A glutamine sat at the centre of the binding site, on a helix flanked by nonpolar side chains and exposed backbone. The target was an archease domain-containing protein from the Terrabacteria group, possibly a single domain of it, and the binder was a 116-residue nanobody. All structures and effects on binding described here came from computation, and none was measured in an experiment.

Target sequence: MPETREILGFEEIEHTADWAYRVWGSNLEELFIRAAQGLYYLAGAKLGEGESIEREIEVRGIDAESLLVATLNELLHLHDQENLAVETLNILLFEPTRMEAKLSLKPVQEWIKDIKAATYHNIAIKPTEEGLEVTLVLDV

Starting nanobody: QVQLVESGGGLVQPGGRLRLSCAASGFSSIYFVMQWYRQSPGTERELVAAINPWTGSTDYGDSVKGRFTISRDNAKTTVYLEMNSLKPEDTATYYCSALDGGSNYWGRGTQVTVSS

Modelled complex:
Amino acid sequence: MPETREILGFEEIEHTADWAYRVWGSNLEELFIRAAQGLYYLAGAKLGEGESIEREIEVRGIDAESLLVATLNELLHLHDQENLAVETLNILLFEPTRMEAKLSLKPVQEWIKDIKAATYHNIAIKPTEEGLEVTLVLDV
Amino acid sequence: QVQLVESGGGLVQPGGRLRLSCAASGFSSIYFVMQWYRQSPGTERELVAAINPWTGSTDYGDSVKGRFTISRDNAKTTVYLEMNSLKPEDTATYYCSALDGGSNYWGRGTQVTVSS
């Protein structure tokens, strides 16, 4: 459904050898949040019933692209090391080179496709008429 | 498993208002989107409103923008559709829908009839 993709703000890219998805949003903050949702969507992640765990994170980069990749890899790290995924994400500070967020985390019930990392492959956040877009390539 | 139950439909006069509710359960993912669709006999199902619970972002069909409001409760388990300034052309079966874990789920629908 075209309308559903518009409110989600991401889509898997078909007909490529790489596993990749495109993300769009009106600004950087929305782009980052939608990129996080897209990562979990491609992984097939589902949250379990356990208690929520509160955590603050800080992520740094040298530019917006590196900050985005670092953010996604922090989320992958939470799953890989602790079997946790984001239930809610509340951004506390957002700068092009630094982001701080308060996360509510829950145990992962399902994770269908392993993702080793988000990569820098051809990453560029580009302006669009409606805001910004980026293509993210995943290492599986 | 995701389950969606709509309520709040009924008969109302033009210019009136109704509030639809969609009770949702069984969500387990952070990428679900809640939507309202409607369908009149002989027509295709049309998107009325959508909400992304993570961002709070909303979207509306052109014919209802400014008159309808989609919202959710704090627990993200109930989604509402506030319908104001109702017109006869709003007469339809209204369906709650959710995208969760890559699967699309539908309620059974609730009837809204706008007539004198």
């Amino acid at each position: 459904m075209p309308e559903t993709r518009e409110i989600l703000g991401f889509e898997e890219i078909e007909h490529t050898a790489d596993w990749a998805y495109r993300v769009w949003g009106s600004n950087l903050e929305e782009l980052f949040i939608r990129a996080a949702q897209g990562l979990y969507y491609l992984a097939g992640a589902k949250l379990g019933e356990g208690e929520s765990i509160e955590r603050e994170i800080e992520v740094r980069g040298i530019d917006a692209e590196s900050l985005l990749v670092a953010t996604l890899n922090e989320l992958l790290h939470l799953h890989d090391q602790e079997n946790l995924a984001v239930e809610t994400l509340n951004i506390l500070l957002f700068e092009p080179t630094r982001m701080e967020a308060k996360l509510s985390l829950k145990p992962v019930q399902e994770w269908i496709k392993d993702i080793k990392a988000a990569t820098y492959h051809n990453i560029a956040i580009k302006p669009t008429e409606e805001g910004l877009e980026v293509t993210l390539v995943l290492d599986v | 498993q995701v389950q969606l139950v709509e309520s709040g439909g009924g008969l109302v006069q033009p210019g009136g208002r109704l509030r639809l509710s969609c009770a949702a359960s069984g969500f387990s993912s952070i990428y679900f989107v809640m939507q309202w669709y409607r369908q009149s006999p002989g027509t295709e199902r049309e998107l009325v409103a959508a909400i992304n619970p993570w961002t709070g972002s909303t979207d509306y069909g052109d014919s209802v923008k400014g008159r309808f409001t989609i919202s959710r409760d704090n627990a993200k388990t109930t989604v509402y559709l506030e319908m104001n300034s109702l017109k006869p052309e709003d007469t339809a079966t209204y369906y709650c829908s959710a995208l969760d874990g890559g699967s699309n789920y539908w309620g059974r629908g609730t009837q809204v009839t706008v007539s004198s």

Residues are numbered sequentially along each chain, without an antibody numbering scheme. In the starting model, the central glutamine, target Q37, hydrogen-bonded to binder N52 and lay against binder W54, both in CDR2. In CDR1, I30 and Y31 covered target Y40, while V33 rested on target I7 and L8. CDR3 reached target T4 through L99.

## Variant 1: S28F, W54Y

With S28F in CDR1 and W54Y in CDR2, the nanobody ranked worse than the starting design. Binder S28 had only grazed target K46 and L47, whereas W54 had nestled among target I33, A36, Q37, V86 and L89 and hydrogen-bonded to the E87 backbone. The variant could not be placed reliably on the target. Tyrosine may have filled the tryptophan's space poorly, although the substitutions were not tested separately.

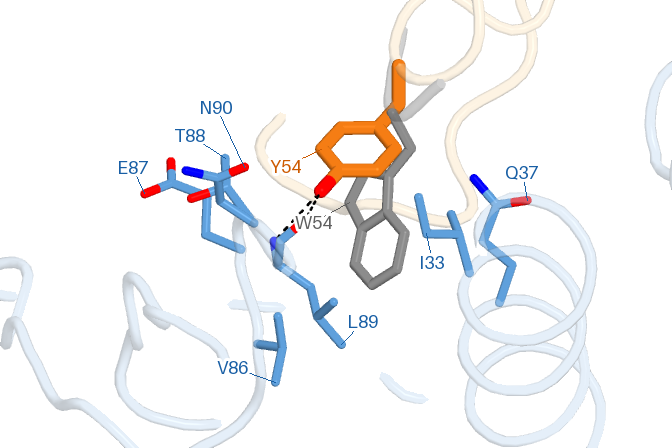
Binder W54Y near target I33, Q37, V86, E87 and L89, with the old side chain in gray, the new one in orange and target residues in blue. In every panel, a dashed line is a polar contact in that particular model; the discussion ignores those that don't recur across predictions.

## Variant 2: S29Y, I30G

Predicted affinity fell with the CDR1 pair S29Y and I30G. Binder I30 had lain against target Y40, L47 and E87, while S29 was peripheral. No dependable complex emerged, but glycine would remove the nonpolar side chain at position 30 and could loosen the loop.

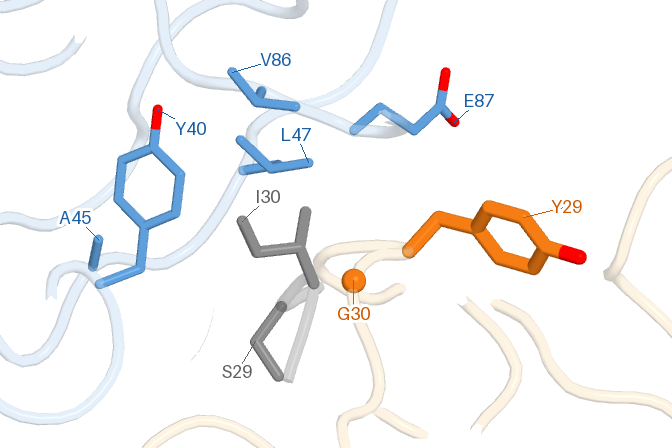
Binder I30G and S29Y beside target Y40, A45, L47 and E87.

## Variant 3: I30F, Y31S, S57Q

Combining I30F and Y31S in CDR1 with S57Q in CDR2 made binding less likely, by the model. Binder I30 and Y31 had shared target Y40, Y31 had also met target Y41 and A45, and S57 had hydrogen-bonded to target E30. The new binding geometry was uncertain, so the loss could not be traced to any one change. The starting design remained the current lead.

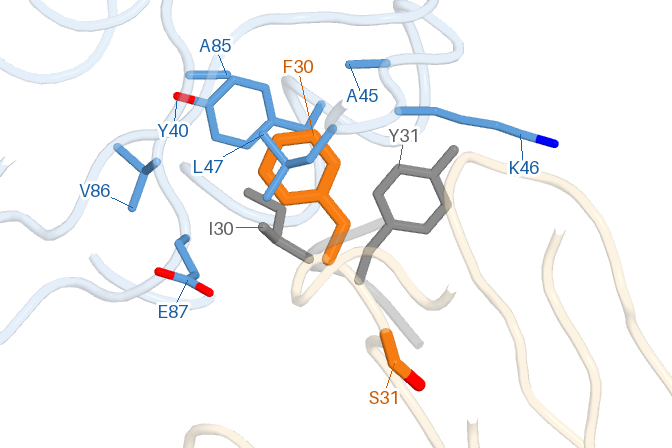
Binder I30F and Y31S with target Y40, A45, L47 and E87.

## Variant 4: Y31G, I51F, D59Y

The variant carrying Y31G in CDR1 with I51F and D59Y in CDR2 ranked better and became the current lead. Binder G31 gave up the tyrosine's packing and its hydrogen bond to the target A45 backbone. Binder Y59 lay against target E3 and E6, whereas D59 had merely brushed I7, and position 51 stayed marginal. Added ring packing or greater CDR1 flexibility may have offset the lost contacts, but neither effect was isolated.

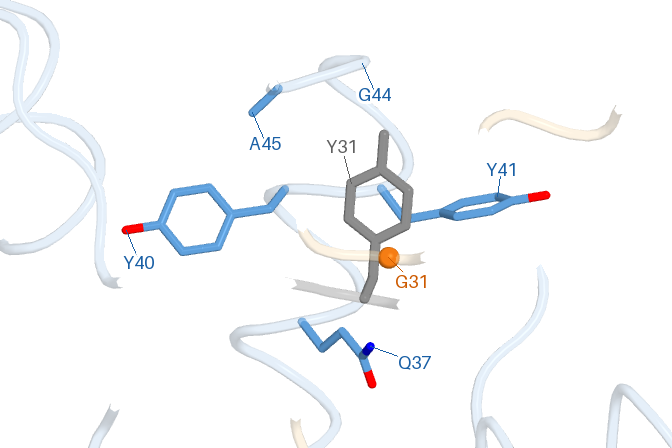
Binder Y31G facing target Q37, Y40, Y41 and A45.

## Variant 5: S28D, S57V

S28D in CDR1 and S57V in CDR2 left predicted affinity about the same, and neither was kept. Binder D28 retained the main-chain hydrogen bond to target L47 and leaned on K46, while V57 met target I7. Binder K76 also gained a salt bridge to target E87. These added contacts did not explain the unchanged ranking.

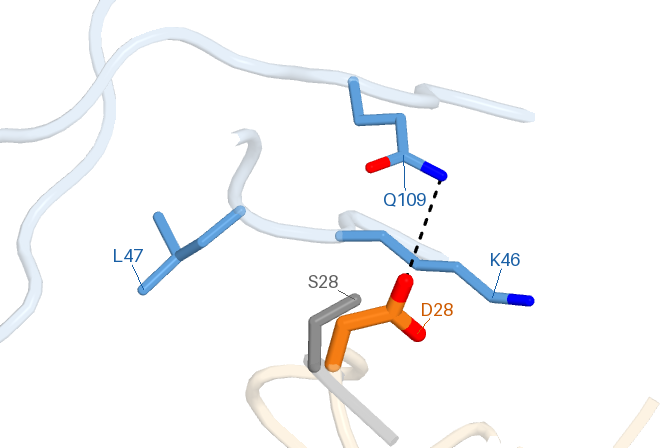
Binder S28D next to target K46, L47 and Q109.

## Variant 6: N52D, S57F

Predicted affinity rose with the CDR2 substitutions N52D and S57F, and both were carried forward. Binder S57 had been only loosely engaged, but F57 lay across target E30, I33 and R34. Its ring plausibly suited the isoleucine and the aliphatic stems of the two charged residues. Binder D52 kept the hydrogen bond to target Q37 but lost the asparagine's contacts with I7. Elsewhere, binder K76 formed a salt bridge with target E87, and binder S28 lost its backbone bond to target L47.

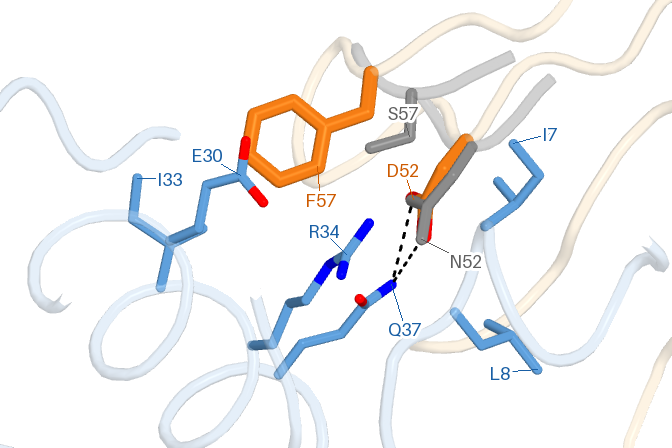
Binder N52D and S57F with target I7, E30, I33, R34 and Q37.

## Variant 7: S28Y, I30L

The CDR1 pair S28Y and I30L was far inferior to the current lead by the score. Binder I30 had fitted against target Q37, Y40 and L47, with S28 at the rim near target K46. The variant had no trustworthy pose. Leucine's different branching or the added bulk at position 28 may have disturbed the loop.

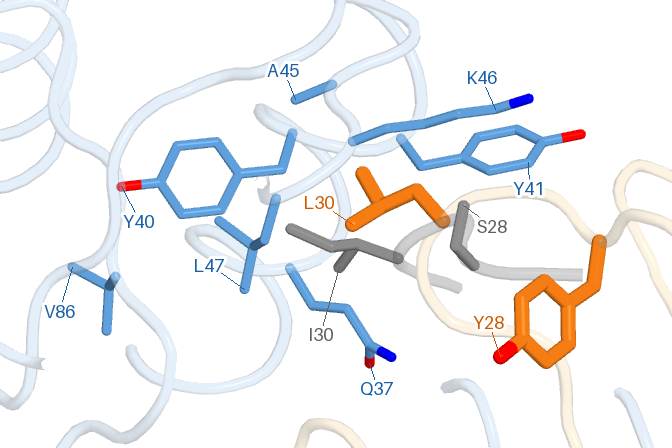
Binder I30L and S28Y, laid onto the earlier design's pose, near target Q37, Y40, K46 and L47.

## Variant 8: I30L, L99F

Pairing I30L with L99F in CDR3 caused a large fall in predicted affinity. Binder I30 had contacted the target Y40 patch and L99 had rested on target T4, but the new contacts could not be assigned. Because this variant and the previous one shared I30L, leucine seemed a poor fit for CDR1 as it then stood.

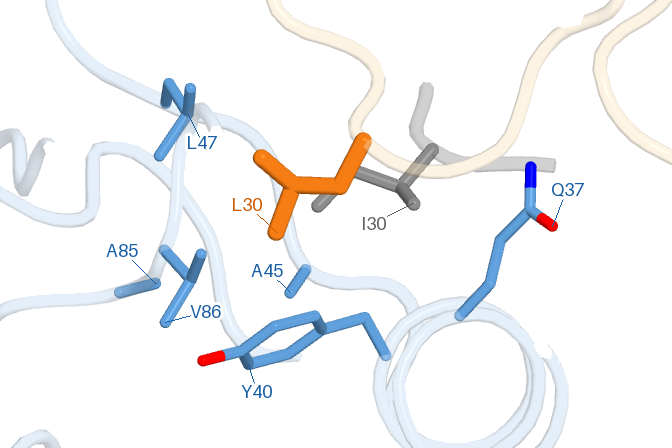
Binder I30L among target Q37, Y40, A45 and L47.

## Variant 9: G31M, V33N, Y59M

G31M and V33N in CDR1, together with Y59M in CDR2, ranked far worse. Binder V33 had covered target I7 and L8, Y59 had also met I7, and G31 had skimmed target L8, F10, Q37 and Y41. No reliable structure resulted. A polar amide at position 33 would suit that nonpolar patch poorly, though either methionine could also have contributed.

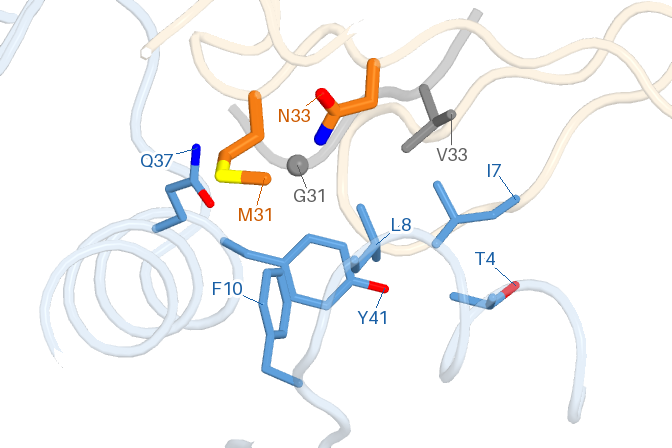
Binder G31M and V33N near target I7, L8, F10, Q37 and Y41.

## Variant 10: W54F, Y59D

By the model, the CDR2 substitutions W54F and Y59D made binding much less likely. Binder W54 had contacted target I33, A36, Q37, Y40 and V86 and hydrogen-bonded to the V86 backbone, while Y59 had covered target I7. The variant's placement was uncertain. Phenylalanine is smaller than tryptophan and lacks its ring NH, so this result, like that of variant 1, suggested a need for the indole.

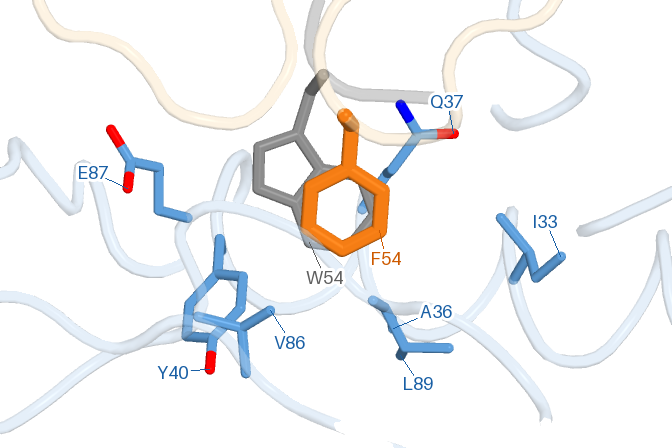
Binder W54F surrounded by target I33, A36, Q37, Y40 and V86.

## Variant 11: I30L, F57R

Predicted affinity fell sharply when I30L in CDR1 accompanied F57R in CDR2. Binder I30 had adjoined target Y40, and F57 had spanned target E30, I33 and R34. The model settled on no clear arrangement. Arginine might have been repelled by target R34, but I30L had already appeared in two large losses and could have accounted for this one.

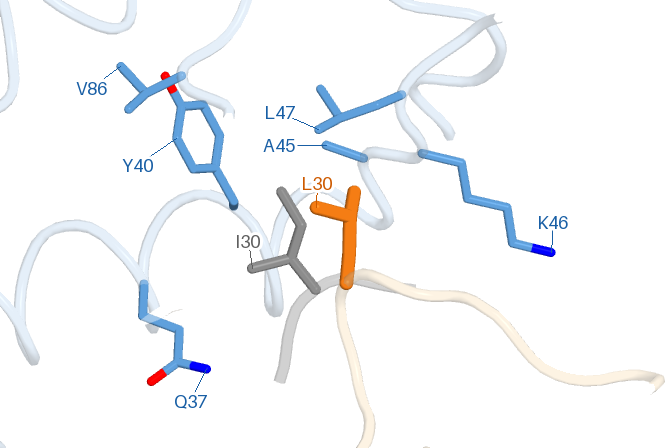
Binder I30L, laid onto the earlier design's pose, beside target Q37, Y40 and L47.

## Variant 12: G31D, Q35Y, Y59W, G101P

G31D and Q35Y in CDR1, Y59W in CDR2 and G101P in CDR3 together ranked far below the current lead. Binder Q35 had hydrogen-bonded to target T4, Y59 had lain on target I7, and both glycines had lightly touched target Y41. Every substitution added bulk, so crowding was plausible, but there was no credible pose in which to check it.

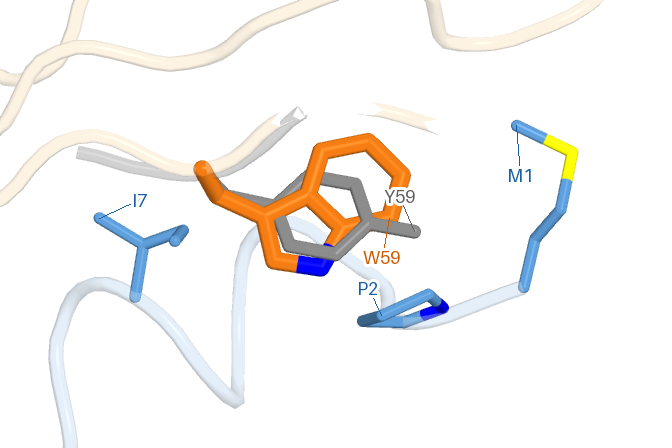
Binder Y59W, laid onto the earlier design's pose, near target M1, P2 and I7.

## Variant 13: Y59D, L99F

Y59D in CDR2 with L99F in CDR3 was superior by the score and became the current lead. Binder F99 extended the leucine's contact with target T4 to R5 and L8, probably because a broad ring covered more of that helix. Binder D59 met target P2 in place of I7, and binder W54 lost its packing against target I33. Each substitution had earlier appeared in a much poorer variant, which pointed toward their partners, W54F and I30L, as the liabilities there.

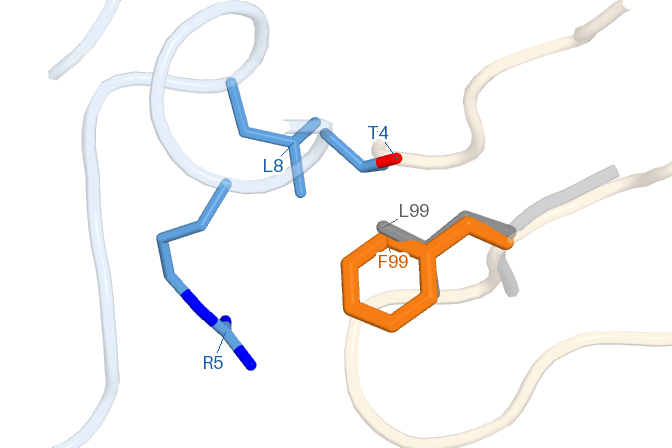
Binder L99F alongside target T4, R5 and L8.

## Variant 14: S29P, G31N

With S29P and G31N in CDR1, the model judged binding far less likely. Binder S29 had only brushed target A45, and G31 had made glancing contact around target Q37 and Y41. Those contacts explained little, and the new ones were undefined. Adding a proline while removing a glycine may have restricted the loop's shape.

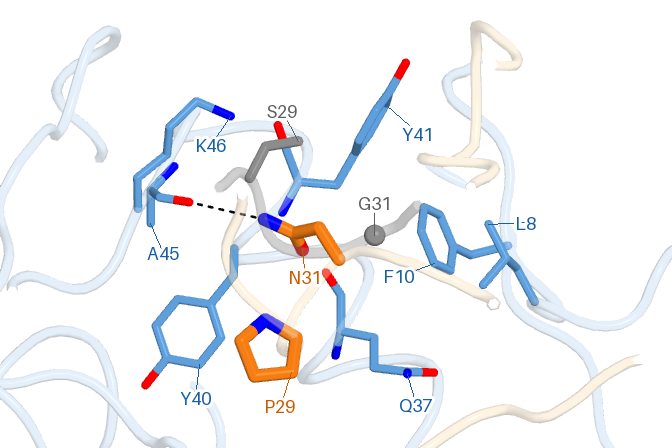
Binder G31N and S29P near target L8, Q37, Y41 and A45.

## Variant 15: G31Y, D52N, F57S, F99K

The reversions G31Y, D52N and F57S, combined with F99K in CDR3, ranked about level with the current lead and were not adopted. Binder Y31 covered target Y40, A45 and L47 and hydrogen-bonded to Q37 and the V86 backbone, while binder I30 lost its hold on Y40 and L47. Binder N52 regained its bond to the target I7 backbone. However, S57 lacked the phenylalanine's contacts with target E30 and R34, and K99 left target T4, R5 and L8. Gains and losses may have cancelled.

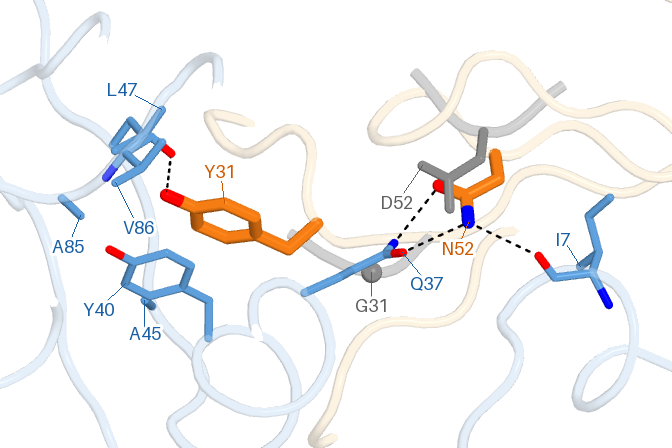
Binder G31Y and D52N with target I7, Q37, Y40, A45 and V86.

## Variant 16: S28Y, V33L

The CDR1 substitutions S28Y and V33L lowered predicted affinity steeply. Binder Y28 exchanged packing against target K46 for hydrogen bonds to target E49 and the L47 backbone. Binder L33 met target T4, I7 and L8, as valine had, and the binder's own framework L47 lost contact with target E3. These modest changes did not account for so large a drop.

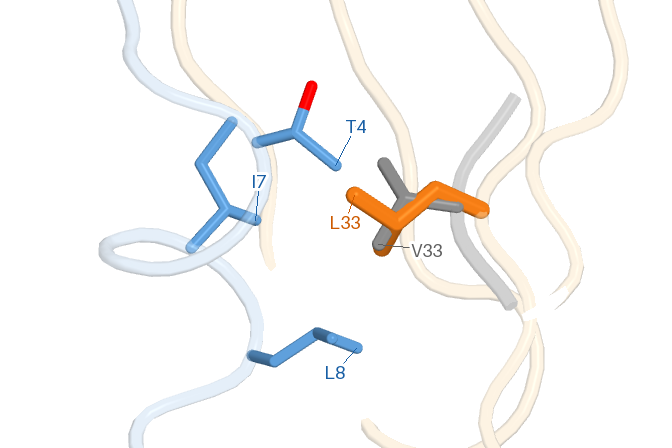
Binder V33L against target T4, I7 and L8.

## Variant 17: I30L, G31Y, F32I, G102T

I30L, G31Y and F32I in CDR1, with G102T in CDR3, ranked better, and all were retained. Binder Y31 spread over target Q37, Y40, Y41, G44 and A45 and hydrogen-bonded to the A45 backbone. Binder L30 kept the isoleucine's contacts with target Y40 and L47, added A45, and bonded to Q37 through its main chain. Binder T102 turned a glancing contact with target Y41 into a hydrogen bond, while position 32 stayed marginal. Binder S28 and W54 gained bonds to the backbone of target A45 and E87, respectively. Leucine at position 30 had previously been tried only beside G31 and F32, so its new neighbours may have accommodated it.

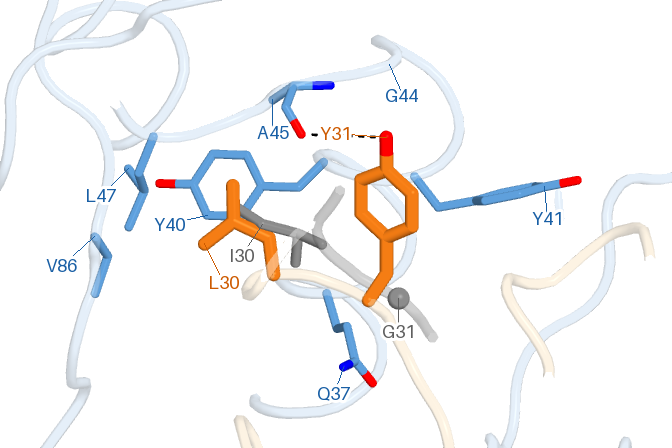
Binder I30L and G31Y with target Q37, Y40, Y41, A45 and L47.

## Final design and target preferences

Variant 17 was the best design overall and ranked far better than the start, with a confidently predicted interface. Its net substitutions were I30L, F32I, I51F, N52D, S57F, L99F and G102T, since positions 31 and 59 had returned to their original residues.

Final nanobody: QVQLVESGGGLVQPGGRLRLSCAASGFSSLYIVMQWYRQSPGTERELVAAFDPWTGFTDYGDSVKGRFTISRDNAKTTVYLEMNSLKPEDTATYYCSAFDGTSNYWGRGTQVTVSS

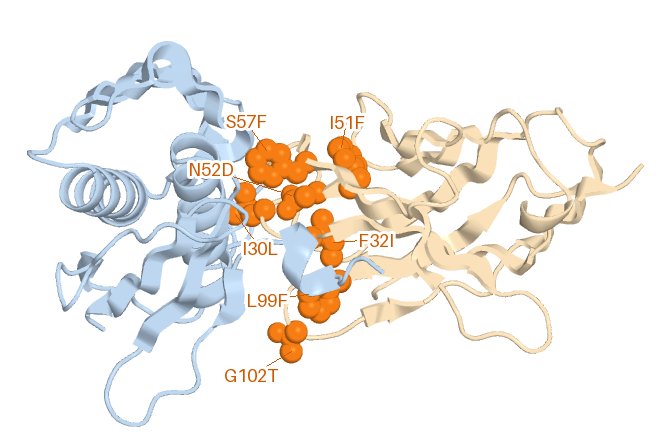
The final complex, with the target in pale blue, the binder in pale orange and side chains that differ from the start as orange spheres.

The predictions favored aromatic side chains around a hydrogen-bonded centre. Binder W54 filled the space between the target's Q37 helix and V86 strand, F57 covered target E30, I33 and R34, and F99 covered target T4, R5 and L8. Binder L30 and Y31 together enclosed target Y40, although I30 with G31 also served in earlier leads. Small, nonpolar V33 suited target I7 and L8. Polar side chains supplied the hydrogen bonds: aspartate or asparagine at binder position 52 to target Q37, binder Q35 to target T4, and binder T102 to target Y41.

The predictions disfavored variants with a smaller ring at binder position 54, an aromatic residue at 28, a replacement for S29 or V33, or I30L without the accompanying changes of the final design. Every variant carried several substitutions, so these preferences are inferences that may depend on the surrounding sequence.